# Nanobody mutations at the surface of a DUF7661 protein

The target was a DUF7661 domain-containing protein from Oxalobacteraceae: MTEHRFNVFGKQVVIRAKGGGWDAFYPGTDGKRRPADFIVPGDIAEADLLEYLADLFHEHATPRNHAVTKLPAVDASGDSVAGHTG

The starting binder was a 123-residue nanobody: EVQLVESGGGLVQPGGSLRLSCAASGFTFSDYAMSWVRQAPGKGLEWIGRIYLRRLTYYNPSLKSLVTISRDNSKNTLYLQMNSLRAEDTATYYCARLNLRIPGSGEDAIDYWGQGTTVTVSS

This is the structural model for those sequences.
Amino acid sequence: MTEHRFNVFGKQVVIRAKGGGWDAFYPGTDGKRRPADFIVPGDIAEADLLEYLADLFHEHATPRNHAVTKLPAVDASGDSVAGHTG
Amino acid sequence: EVQLVESGGGLVQPGGSLRLSCAASGFTFSDYAMSWVRQAPGKGLEWIGRIYLRRLTYYNPSLKSLVTISRDNSKNTLYLQMNSLRAEDTATYYCARLNLRIPGSGEDAIDYWGQGTTVTVSS
């Protein structure tokens, strides 16, 4: 499954494609994912995910954590496969 | 109590323009996405578009050139601007609130509807 990782004003979010829609998760400090407490509507394009998260959580911006950014891809096990093969 | 009250409907001539308002109360308006949906007499619901918490908008592609959705979070008000109105735009227009901050996956969650405002385009 294709996954997209974001830093949303200091909080990591993983968004995964699922059958014409999206699932969202928070990675835990123990390496386990927790289901996110928000919805990503299925009609939001992949290219718009960053803007959607910035809009949805706009009130969480702080001077220290003022933006949503996309993070490097990792595989399902949490390894940074792209960084090792490149 | 959550309330959504549409206004601005009425009779309008073909080719005219109209702006609908939806006044929200009983919740923190800026925390919710909002939608406009319409229902022509004897027809099903037709989604017009959605505006997220601040400014990101998505529109029904067949209506995109004719409508503009906006919101003023300081006034707790959602707007629908409609231009070049035609007889087929005659409908009851509803605003709807979406709760996107609930546990779940991939599902739009309209949780409250307004009572609707009726627009009649008559030549």

The site comprised a target loop, D37 to I44, and the helical residues E51, Y52 and D55 to H60. Both parts mixed acidic and hydrophobic side chains. Numbering runs sequentially along each chain and follows no antibody scheme. All structures and outcomes were computed from predicted complexes, and none was measured.

## The binder's CDR2 and CDR3 loops

The first mutation was S to K at position 105, in CDR3. The starting design could not be placed reliably on the target, so its contacts were unknown. Against this running best, the variant tied on predicted affinity. The added positive charge left the pose unresolved.

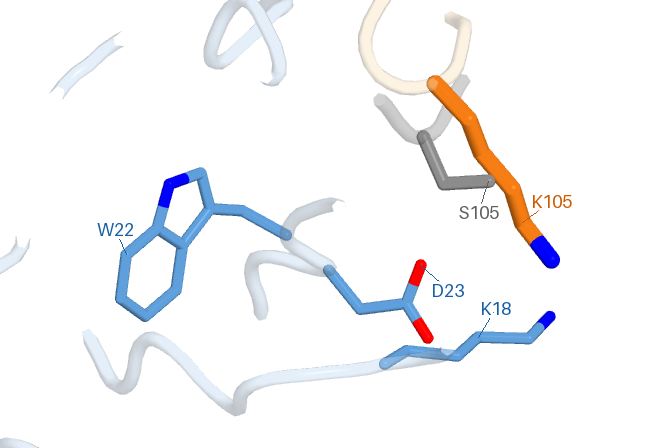
S to K at position 105, with the old side chain gray, the new one orange, and target K18, W22 and D23 blue. Here and below, any dashes link polar atoms that lie close in one sampled model; the text goes by what most predictions agree on, which may be fewer bonds.

R to K at position 50 exchanged basic residues at a CDR2 position with no established partner. Predicted binding stayed put, and the placement remained uncertain.

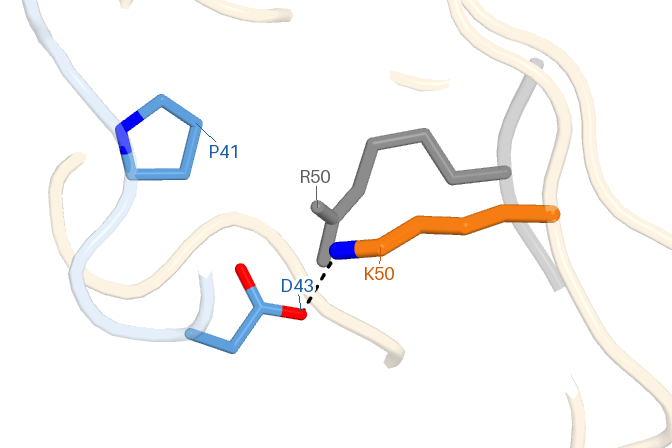
R to K at position 50, with target P41 and D43.

L to Y at position 100 replaced a CDR3 leucine whose contacts were also unknown. The result was parity in predicted affinity. The aromatic ring brought no dependable pose.

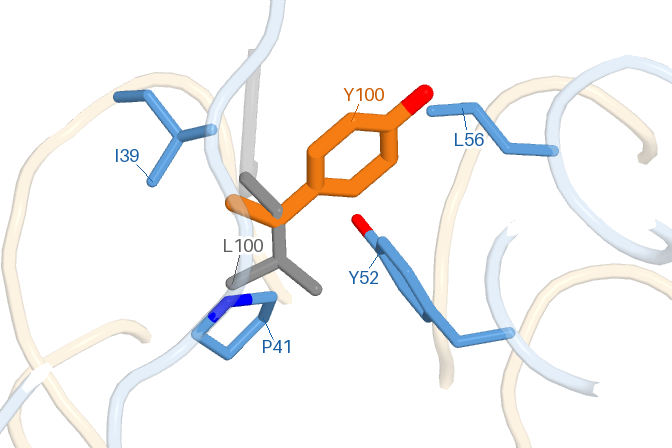
L to Y at position 100, with target I39, P41, Y52 and L56.

E to I at position 107 removed a negative charge from CDR3. The modelled grip was no tighter or looser than before, and neither design offered reliable contacts to interpret.

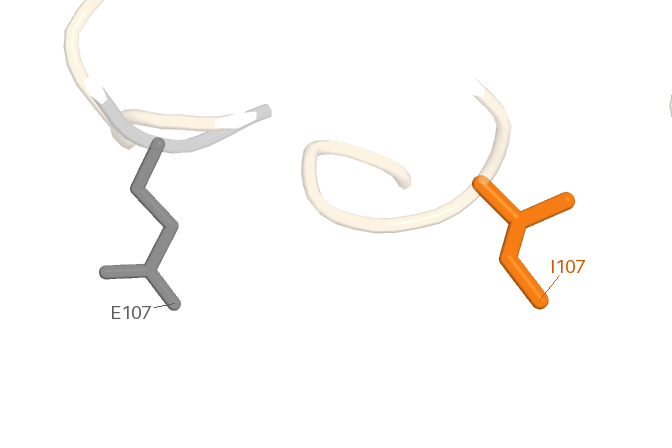
E to I at position 107, with no target residue near enough to draw.

L to F at position 53 enlarged a hydrophobic CDR2 side chain. The variant was expected to roughly equal the running best in binding. It too lacked a settled pose, and the starting sequence was retained.

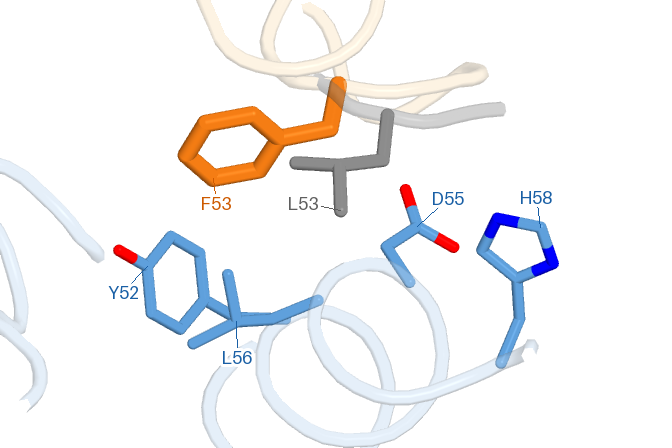
L to F at position 53, with target Y52, D55, L56 and H58.

R to W at position 54 put a large aromatic ring in place of a CDR2 arginine with no assigned contacts. Interaction with the target was predicted to be favoured, and the variant became the running best. A credible pose emerged, in which binder W54 lay against target H58 and its backbone hydrogen-bonded to target D55. The flat indole probably gave the histidine a better packing surface than the flexible, charged arginine had.

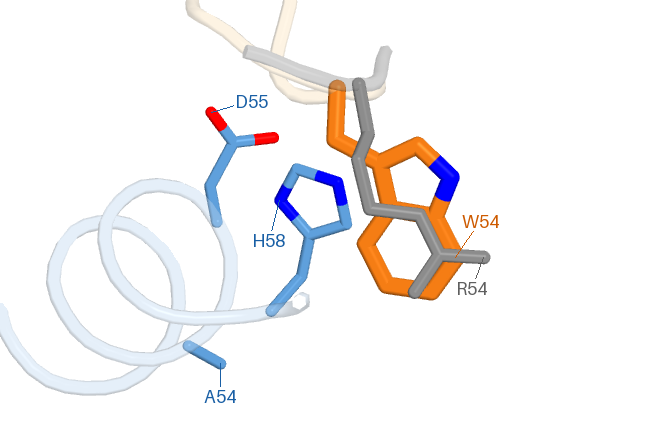
R to W at position 54, with target A54, D55 and H58.

## Between the target helix and loop

L to V at position 53 shortened a residue that packed against target L56 and bonded through its backbone to target D55. The variant tied with the running best on predicted affinity and was not kept. Valine preserved both interactions, but the pose shifted. Binder Y52 traded its hydrogen bond to target D43 for packing against target P41, and binder Y58 lost its bond to the backbone of target A45. Binder L100 gained a backbone bond with target I39, while binder D31 approached the like-charged target E59. These changes may have cancelled out.

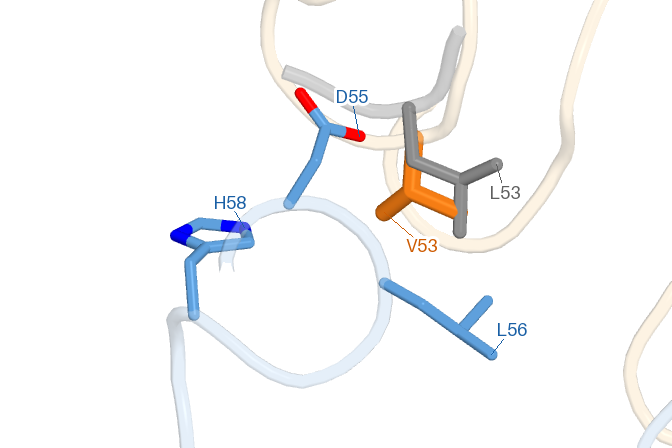
L to V at position 53, with target D55, L56 and H58.

L to W at position 100 enlarged a side chain that rested on target P41. Computed binding was essentially unchanged, so leucine stayed. The tryptophan only grazed target I39 and Y52, suggesting that its extra surface went largely unused.

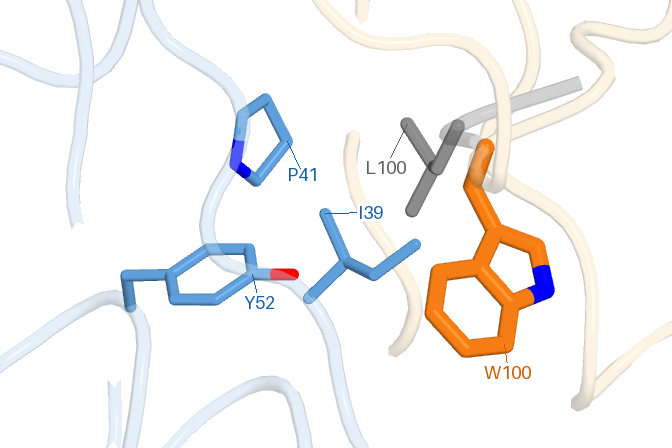
L to W at position 100, with target I39, P41 and Y52.

S to T at position 105 added a methyl group to a residue in marginal contact with target D43. Predicted affinity was level, and serine was retained. Threonine made the same glancing contact, as might be expected at the edge of an interface.

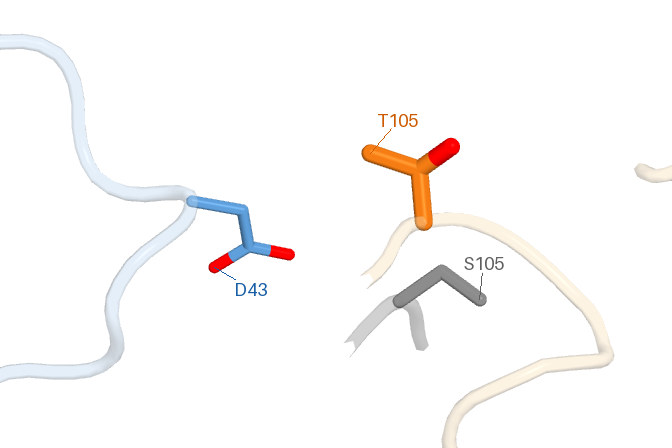
S to T at position 105, with target D43.

Y to I at position 52 replaced a CDR2 tyrosine that hydrogen-bonded to target D43 and packed against target I44 and Y52. The modelled grip was tighter than before, and the mutation was carried forward. In a shifted pose, isoleucine sat against target Y52, D55 and L56. Binder S30 gained a hydrogen bond to target E59 and binder R50 met target P41, although binder D31 also neared the charge of E59. Binder Y58 lost its interactions with target A45 and D48. The compact, branched side chain apparently fitted the helix well enough to outweigh those costs.

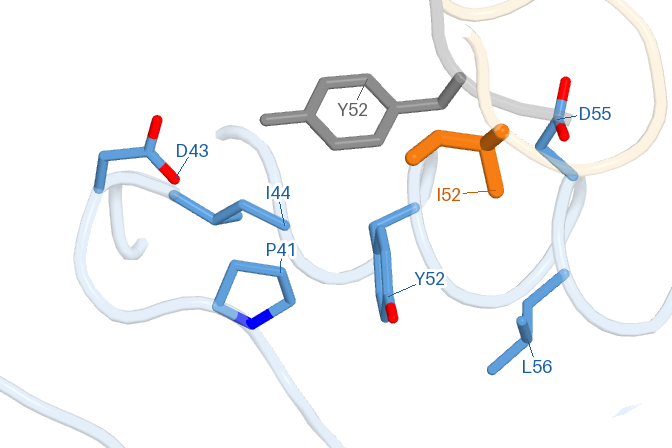
Y to I at position 52, with target P41, D43, I44, Y52, D55 and L56.

## Target acids E59 and D43

S to R at position 30 altered the CDR1 serine that hydrogen-bonded to target E59. The variant was expected to fall short of the running best in binding and was set aside. Arginine formed a salt bridge with that glutamate, but binder R101 lost its packing against target F57 and its bond to the backbone of target L56. The new ion pair was probably worth less than the CDR3 contacts that disappeared.

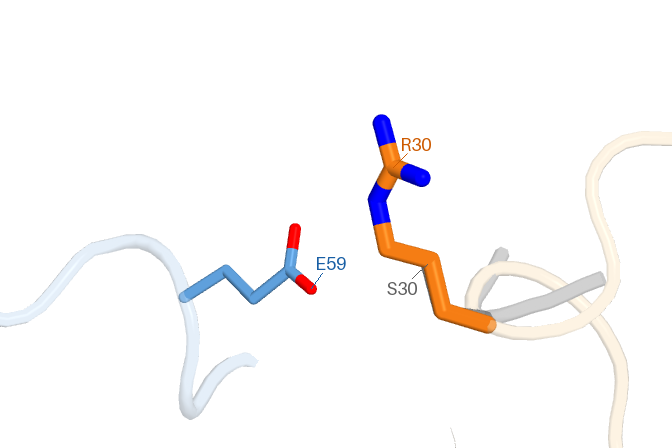
S to R at position 30, with target E59.

R to E at position 50 reversed the charge of a residue that lay against target P41 and formed a salt bridge with target D43. Interaction was predicted to be strongly disfavoured, so arginine stayed. The variant had no reliable pose, plausibly because attraction to the aspartate had become repulsion.

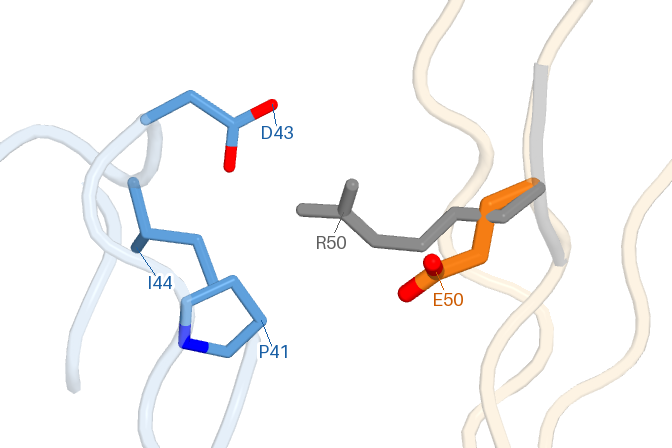
R to E at position 50, with target P41, D43 and I44.

## Packing around the target helix

R to Y at position 101 replaced the CDR3 arginine that packed against target F57 and hydrogen-bonded to the backbone of target L56. Against the running best, the variant lost heavily on predicted affinity and was dropped. Its placement became uncertain. Tyrosine could in principle pack against phenylalanine, but probably lacked the flexibility and hydrogen-bonding geometry to reach the backbone as well.

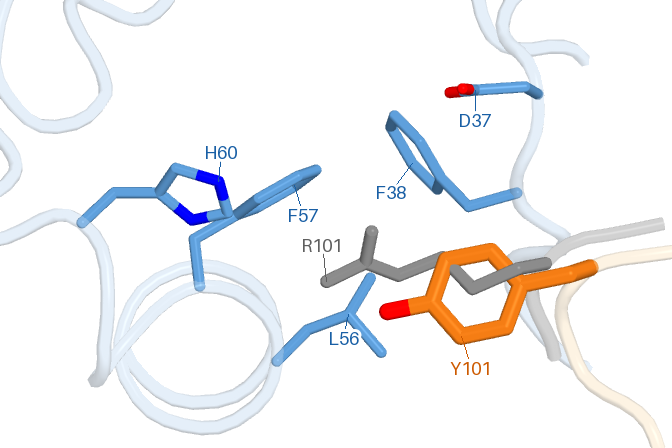
R to Y at position 101, with target D37, F38, L56, F57 and H60.

Y to A at position 58 removed a CDR2 ring that leaned on target I44. Predicted binding fell sharply, and tyrosine was retained. No dependable pose remained, suggesting that the ring supplied packing or loop support that a methyl group could not.

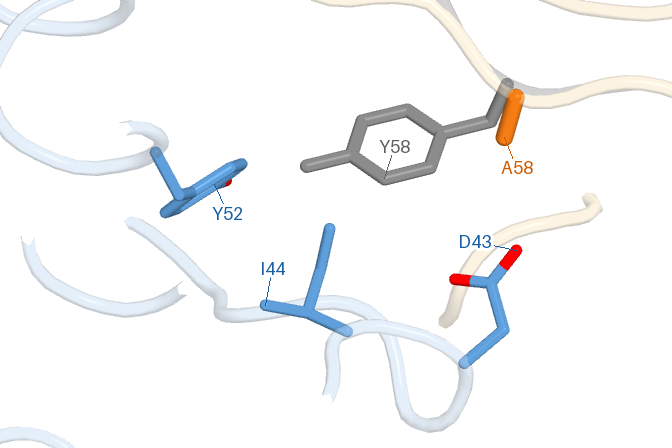
Y to A at position 58, with target D43, I44 and Y52.

L to Y at position 56 changed a CDR2 residue that contacted target E51, Y52 and D55 and bonded to that aspartate through its backbone. The result was a loss in predicted affinity, and leucine stayed. Tyrosine kept those interactions, reached target I44 and D48, and hydrogen-bonded to the latter, while binder Y58 gained packing against target D43. The contacts, though more extensive, did not explain the loss.

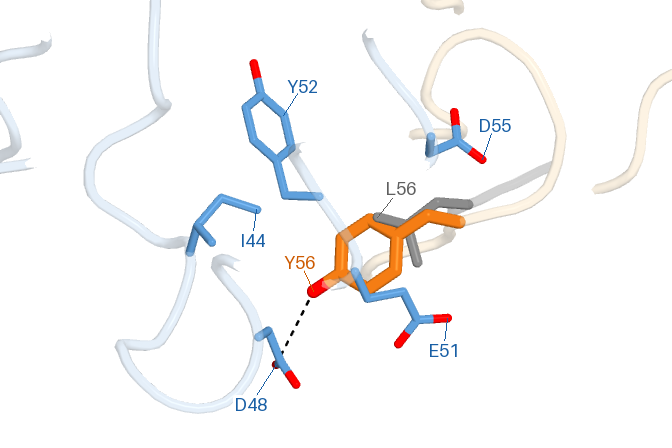
L to Y at position 56, with target I44, D48, E51, Y52 and D55.

## CDR3 and the target loop

I to G at position 102 removed a side chain that packed against target I39. The modelled grip tightened, and the variant became the running best. Glycine formed a backbone-to-backbone hydrogen bond with target D37. Binder R101 gained packing against target F38 and L56, and binder E107 against target I39, while binder L100 lost contact with target L56. Glycine's small size and flexibility probably let CDR3 settle closer to the target loop.

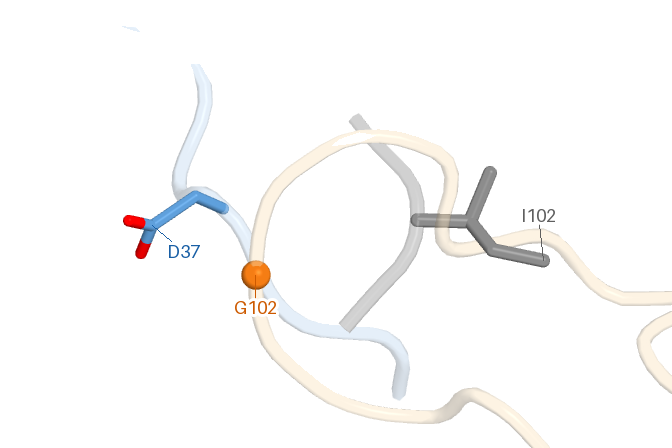
I to G at position 102, with target D37.

E to I at position 107 was tried again, with the glutamate now resting on target I39. The variant was expected to fall far short of the running best in binding and was discarded. Isoleucine made no consistent target contact, and binder R101 lost its bond to the backbone of target L56. Glutamate may have supported the bound shape of CDR3, a role that would not have shown in the starting design, which lacked a settled pose.

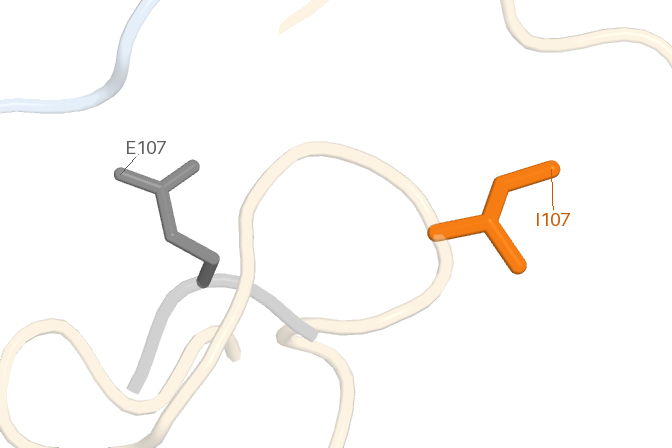
E to I at position 107, with no target residue within drawing range.

## The complete interface

The best design overall combined R to W at position 54, Y to I at position 52 and I to G at position 102: EVQLVESGGGLVQPGGSLRLSCAASGFTFSDYAMSWVRQAPGKGLEWIGRIILWRLTYYNPSLKSLVTISRDNSKNTLYLQMNSLRAEDTATYYCARLNLRGPGSGEDAIDYWGQGTTVTVSS

Its predicted binding was far better than that of the starting design, although confidence in the modelled interface was only moderate.

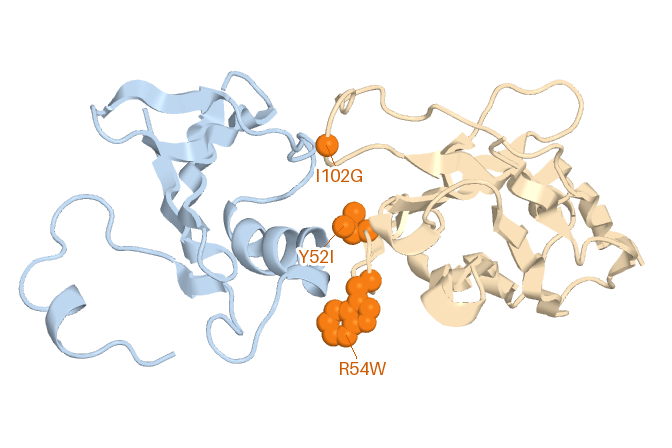
The final complex, with the target pale blue, the binder pale orange, and side chains that differ from the start as orange spheres.

The predictions favoured a CDR2 whose backbone, from positions 53 to 56, hydrogen-bonded to target D55. Around these bonds they preferred a compact hydrophobic residue at binder position 52, tryptophan at 54 against target H58, and leucine over tyrosine at 56. They also favoured arginine at 50, paired with target D43, and tyrosine over alanine at 58, although that ring was not among the final contacts. In CDR3 they favoured arginine at 101 against target F38, L56 and F57, glycine at 102 beside target D37, and glutamate at 107 against target I39.

Binder positions 53, 100 and 105 tolerated the substitutions tried, without predicted benefit. In the established pose, the changes most strongly disfavoured were an acid at 50, alanine at 58, tyrosine at 101 and isoleucine at 107. Arginine at 30 and tyrosine at 56 also lowered predicted affinity, even though each formed an attractive new contact.